Biochemist: The target is a family 3 bacterial extracellular solute-binding protein from Chromobacteriaceae.

Target sequence: MLLLCLPALAETTLRAGVANDSGESLRTTVDGGLALAYRDALALIAQQSGIRFQLDYYPSQRLEQLFQVGKLDVEVGVHPSWRALSPVAGFYTQPVADEEFVLCLPPGKGKRPAPLSSLKGGTIGTLLGQRYPSLEAAFGSRKLLRDGSANEDEMLDKLRQGRVQAVVLERRRAQYWSRRDEGGAVCRANRWAACRCRCGCTRNTASCCPG

Starting minibinder: MKKKKDDYYRRRIFPYIPFNAPPPIREILMKKFGARPAPDIDDDDDDDDEKVKKQLKKFKKKLKKKKKKKKK

Structural biologist: Every structure and binding outcome here is predicted rather than measured.

Biochemist: The first trial changes binder proline 15 to alanine, phenylalanine 19 to leucine and isoleucine 25 to methionine. What happens?

Structural biologist: It greatly underperforms the starting design in silico, with no reliable pose. Originally, Pro15 rests against target Tyr38 and Gly77, Phe19 against target Leu14, Phe53 and Val74, and Ile25 against target Ile51. That largely hydrophobic fit may be disturbed. The starting design remains the parent.

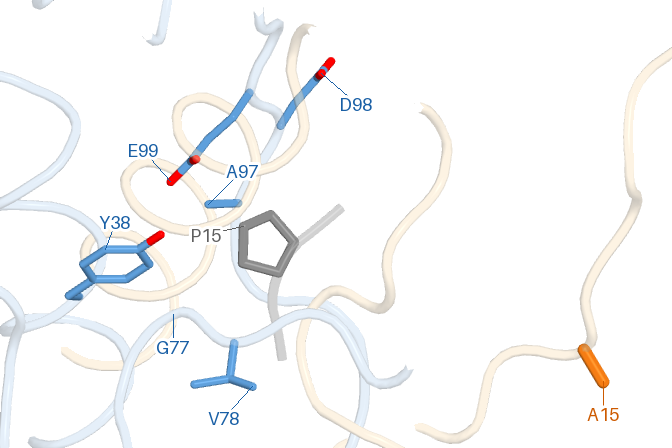
Proline 15 to alanine, overlaid on the parent's pose, with the old side chain gray, the new orange, and target residues including Tyr38 and Glu99 blue. These views use one predicted model apiece and draw its polar contacts as dashes; only those that persist from model to model count as bonds in the text.

Biochemist: And proline 15 to tyrosine, alanine 35 to valine and leucine 63 to valine?

Structural biologist: This underperforms heavily in silico and cannot be placed confidently. Besides replacing Pro15, it puts branched valines where Ala35 meets target Thr93 and Leu63 meets target Asp40 and Leu44. No single cause is identifiable.

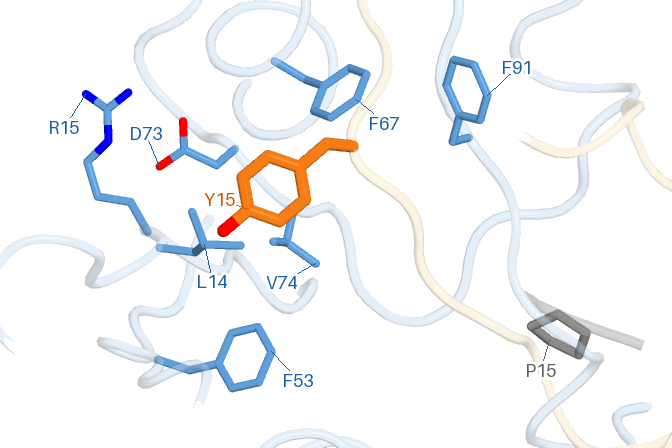
Proline 15 to tyrosine, overlaid on the parent's pose, with target Leu14, Phe53 and Phe67.

Biochemist: What about arginine 36 to glycine with leucine 56 to phenylalanine?

Structural biologist: The pair outperforms the parent in silico, and both carry forward. Gly36 keeps the backbone hydrogen bond to target Tyr92, which needs no side chain. Phe56 covers target Pro95 through Asp98, as leucine does. Its broader ring may fit better, though either mutation could be responsible.

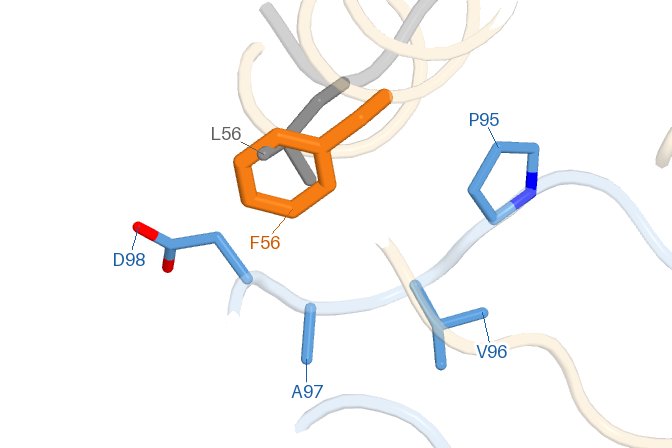
Leucine 56 to phenylalanine, with target Pro95 through Asp98.

Biochemist: Next, tyrosine 16 to glutamine, aspartate 43 to lysine and leucine 63 to isoleucine?

Structural biologist: It roughly matches the parent in silico and is not kept. Gln16 preserves backbone bonds to target Gly77 and Val78, and Ile63 still meets target Asp40 and Leu44. Lys43 gives up aspartate's contacts with target His79 and Pro133, perhaps offset by Gln16's new hydrogen bond to target Thr93.

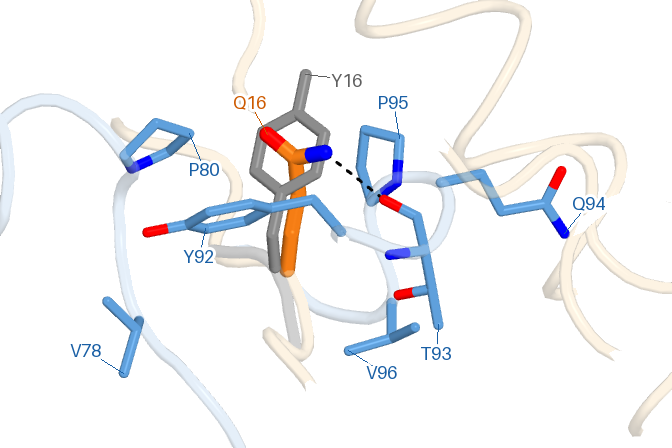
Tyrosine 16 to glutamine, with target Val78, Tyr92 and Thr93.

Biochemist: How about proline 15 to isoleucine, isoleucine 17 to phenylalanine and proline 18 to tyrosine?

Structural biologist: It underperforms by a wide margin in silico, giving no dependable pose. The parent's Ile17 touches target Leu42, Val76 and Val96, and its Pro18 touches target Glu75 and Tyr92. Replacing both prolines while adding bulk may distort this loop.

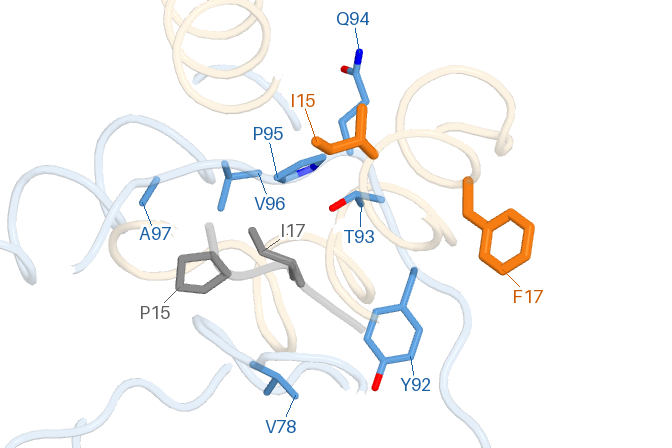
Proline 15 to isoleucine and isoleucine 17 to phenylalanine, overlaid on the parent's pose, with target Val78, Tyr92 and Val96.

Biochemist: And alanine 38 to proline, glutamine 55 to glycine and lysine 66 to asparagine?

Structural biologist: This outperforms in silico and becomes the parent. Pro38 retains alanine's contact with target Tyr92 and may stiffen the loop. Asn66 stays against target Leu44 and hydrogen-bonds to target Gln47, which lysine only touches. Gly55 largely relinquishes target Pro95. Their contributions cannot be separated.

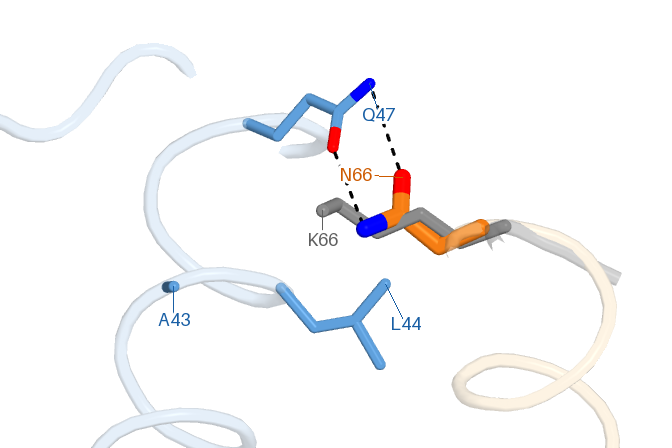
Lysine 66 to asparagine, with target Ala43, Leu44 and Gln47.

Biochemist: What comes of proline 15 to phenylalanine, arginine 26 to leucine and aspartate 43 to glutamate?

Structural biologist: In silico it greatly underperforms, and the binder shifts. Phe15 reaches target Leu42 and Ile45 but loses proline's backbone bond to target Val96. Leu26 only grazes target Phe91, where arginine packs. Glu43, despite keeping the charge, loses the salt bridge to target Arg131 and hydrogen bond to target Trp82.

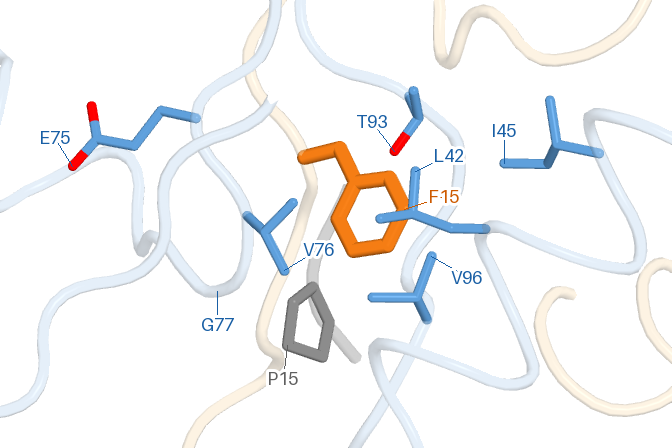
Proline 15 to phenylalanine, with the parent overlaid on the new pose and target Leu42, Ile45 and Val96.

Biochemist: And arginine 12 to tyrosine with proline 18 to asparagine?

Structural biologist: The pair underperforms severely in silico. Tyr12 touches target Glu100 but forfeits the salt bridge to target Asp98. Asn18 keeps proline's backbone bond to target Glu75 and adds hydrogen bonds to target Glu75, Phe91 and Tyr92. Lost charge pairing or loop rigidity may outweigh those additions.

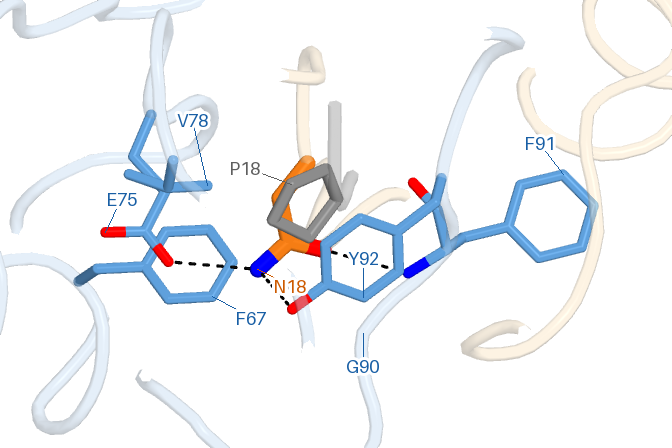
Proline 18 to asparagine, with target Glu75, Phe91 and Tyr92.

Biochemist: What if proline 18 to asparagine accompanies alanine 21 to valine?

Structural biologist: That underperforms in silico, less severely. Asn18 makes the same bonds, and Val21 packs against target Leu14, which alanine scarcely reaches. However, the binder moves, and its Asp7 loses a backbone bond to target Leu116. Both trials suggest Pro18 matters, without isolating it.

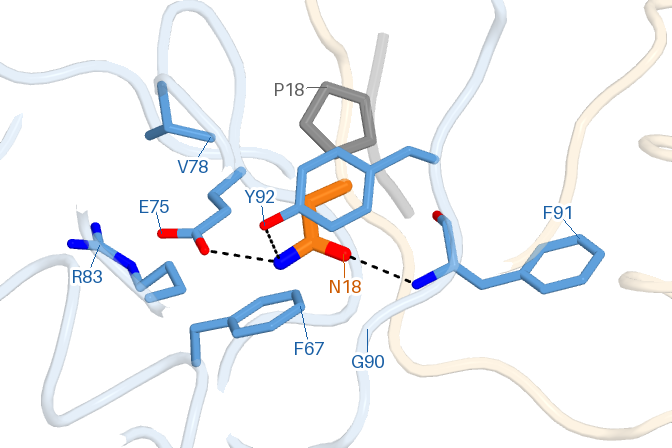
Proline 18 to asparagine, with target Phe67, Glu75 and Tyr92.

Biochemist: Then arginine 12 to tyrosine, proline 15 to tyrosine and arginine 26 to leucine?

Structural biologist: It underperforms sharply in silico, leaving no trustworthy pose to interpret. Removing the arginines that engage target Asp98 and Phe91 may contribute.

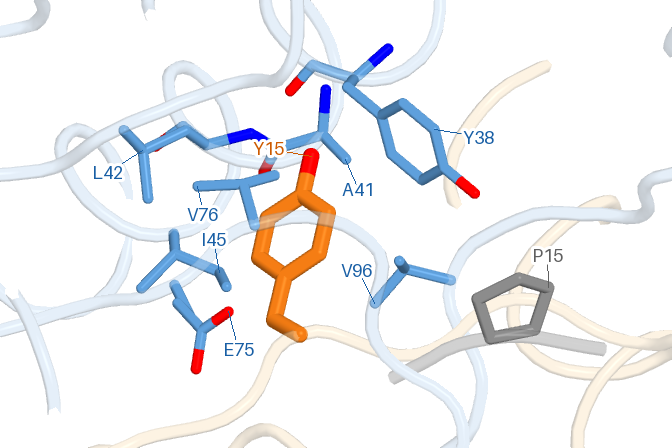
Proline 15 to tyrosine, overlaid on the parent's pose, with target Tyr38, Leu42 and Val96.

Biochemist: How does phenylalanine 33 to histidine fare with lysine 62 to methionine?

Structural biologist: It underperforms the parent in silico. His33 gains hydrogen bonds to target Gln48 and Gln94 but loses target Leu44, while binder Phe19 leaves target Leu14 and Phe53. Binder position 62 stays peripheral. A smaller, more polar ring may suit this hydrophobic patch less well.

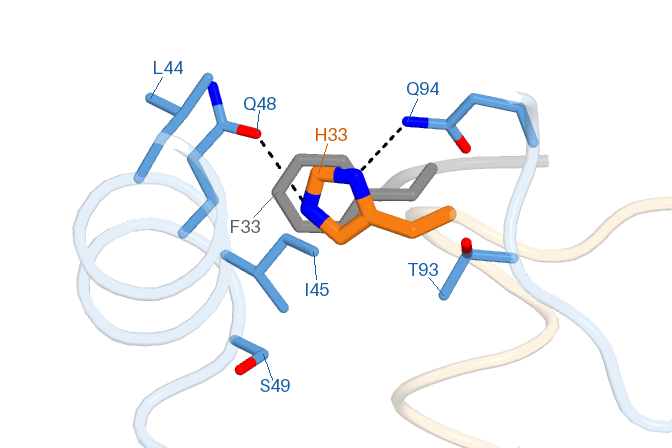
Phenylalanine 33 to histidine, with target Leu44, Gln48 and Gln94.

Biochemist: And arginine 11 to phenylalanine, phenylalanine 19 to leucine and aspartate 46 to alanine?

Structural biologist: This greatly underperforms in silico, in an altered pose. Phe11 keeps its backbone bond to target Phe101 but loses the hydrogen bond to target Ser134, and Ala46 loses one to target His79. Leu19 retains target Val74 but misses target Leu14 and Phe53, suggesting it underfills that site.

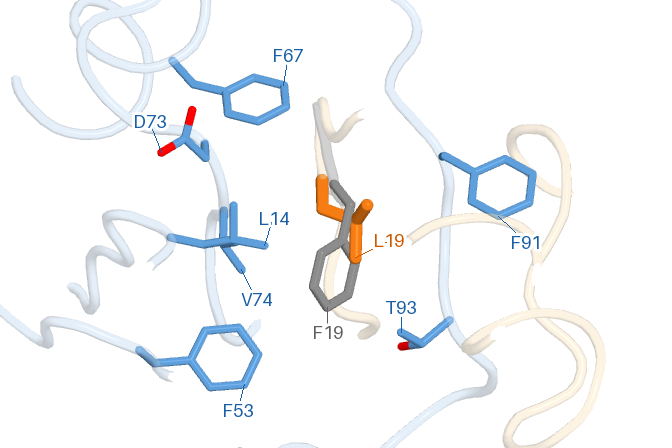
Phenylalanine 19 to leucine, with target Leu14, Phe53 and Val74.

Biochemist: What about isoleucine 13 to arginine with proline 15 to tyrosine?

Structural biologist: It comes out about level in silico, so the parent stays. Arg13 keeps the backbone bond to target Glu99 but sheds packing against target Trp82, Phe101 and Pro133. Tyr15 retains the backbone bond to target Val96, reaches target Leu34 and Trp82, and hydrogen-bonds to target Glu99, possibly compensating. Tyrosine can therefore fit here, and bulk alone cannot explain its earlier results.

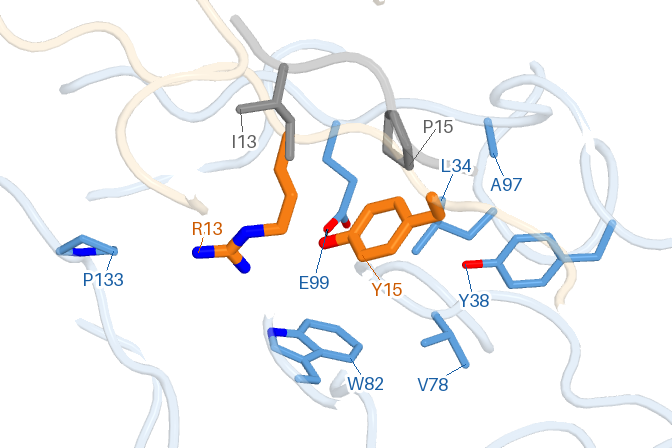
Isoleucine 13 to arginine and proline 15 to tyrosine, with target Leu34, Trp82 and Glu99.

Biochemist: Next, tyrosine 9 to glutamine, arginine 26 to lysine and isoleucine 41 to leucine?

Structural biologist: The combination underperforms in silico. Tyr9 nestles among target Phe101, Val102, Leu103, Leu116 and Leu135, whereas Gln9 touches only target Ala194. Lys26 retains target Phe91 and Leu41 gains target Pro80, so leaving that hydrophobic cluster seems the likeliest cost.

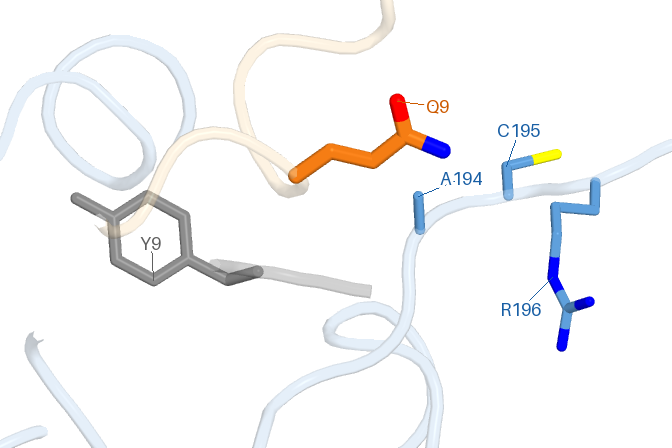
Tyrosine 9 to glutamine, with the parent overlaid on the new pose and target Ala194 through Arg196.

Biochemist: And phenylalanine 14 to isoleucine with phenylalanine 33 to methionine?

Structural biologist: It underperforms heavily in silico. Ile14 trades target Asp98 for target Pro95, and Met33, like histidine, loses target Leu44. Binder Tyr9 also loses target Leu116. These modest changes do not fully explain so large a drop.

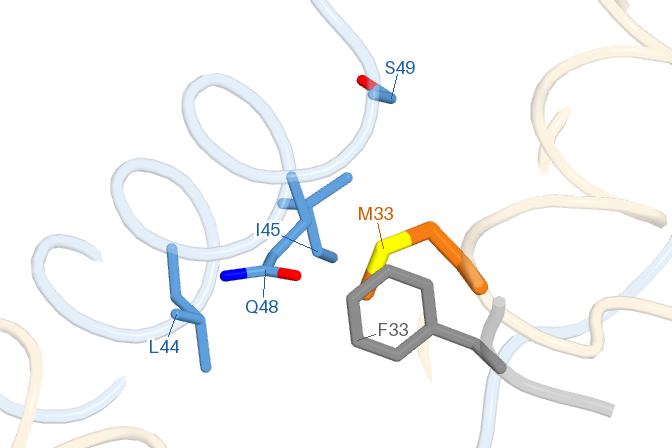
Phenylalanine 33 to methionine, with target Leu44, Ile45 and Gln48.

Biochemist: Which design is best overall?

Structural biologist: The one from trial six, which far outperforms the start in silico and has a confidently predicted interface. It carries arginine 36 to glycine, alanine 38 to proline, glutamine 55 to glycine, leucine 56 to phenylalanine and lysine 66 to asparagine.

Final sequence: MKKKKDDYYRRRIFPYIPFNAPPPIREILMKKFGAGPPPDIDDDDDDDDEKVKKGFKKFKKKLKKNKKKKKK

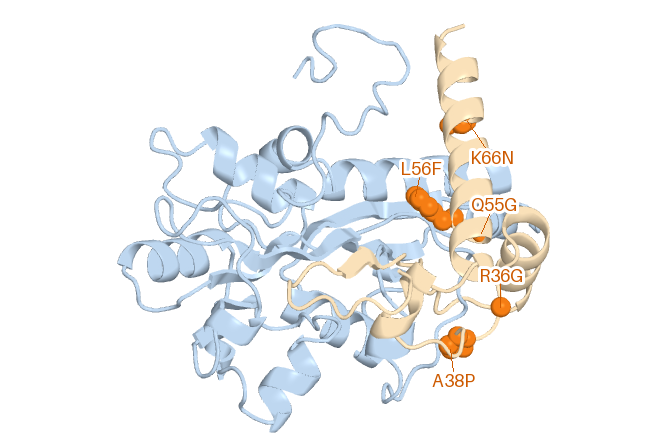
The final complex, with the target pale blue, the binder pale orange and side chains differing from the start as orange spheres.

Biochemist: So what does this target want from a binder?

Structural biologist: The predictions favor an extended segment, binder residues 7 to 20, held by backbone hydrogen bonds. Along it, they favor aromatic Tyr9 and Phe19 in hydrophobic patches, positive Arg12 opposite target Asp98, and rigid Pro18. Binder position 15 accepts proline or, alongside Arg13, tyrosine, while position 16 can tolerate glutamine.

Beyond that segment, they favor binder Phe33 against target Leu44 and Ile45. The gains come with aromatic Phe56 over target Pro95 through Asp98, compact Gly36 and Pro38 beside target Tyr92, and polar Asn66 facing target Gln47, though always as grouped mutations. The predictions disfavor shrinking the aromatic anchors, removing Arg12's charge, or gaining local contacts at the expense of the overall pose.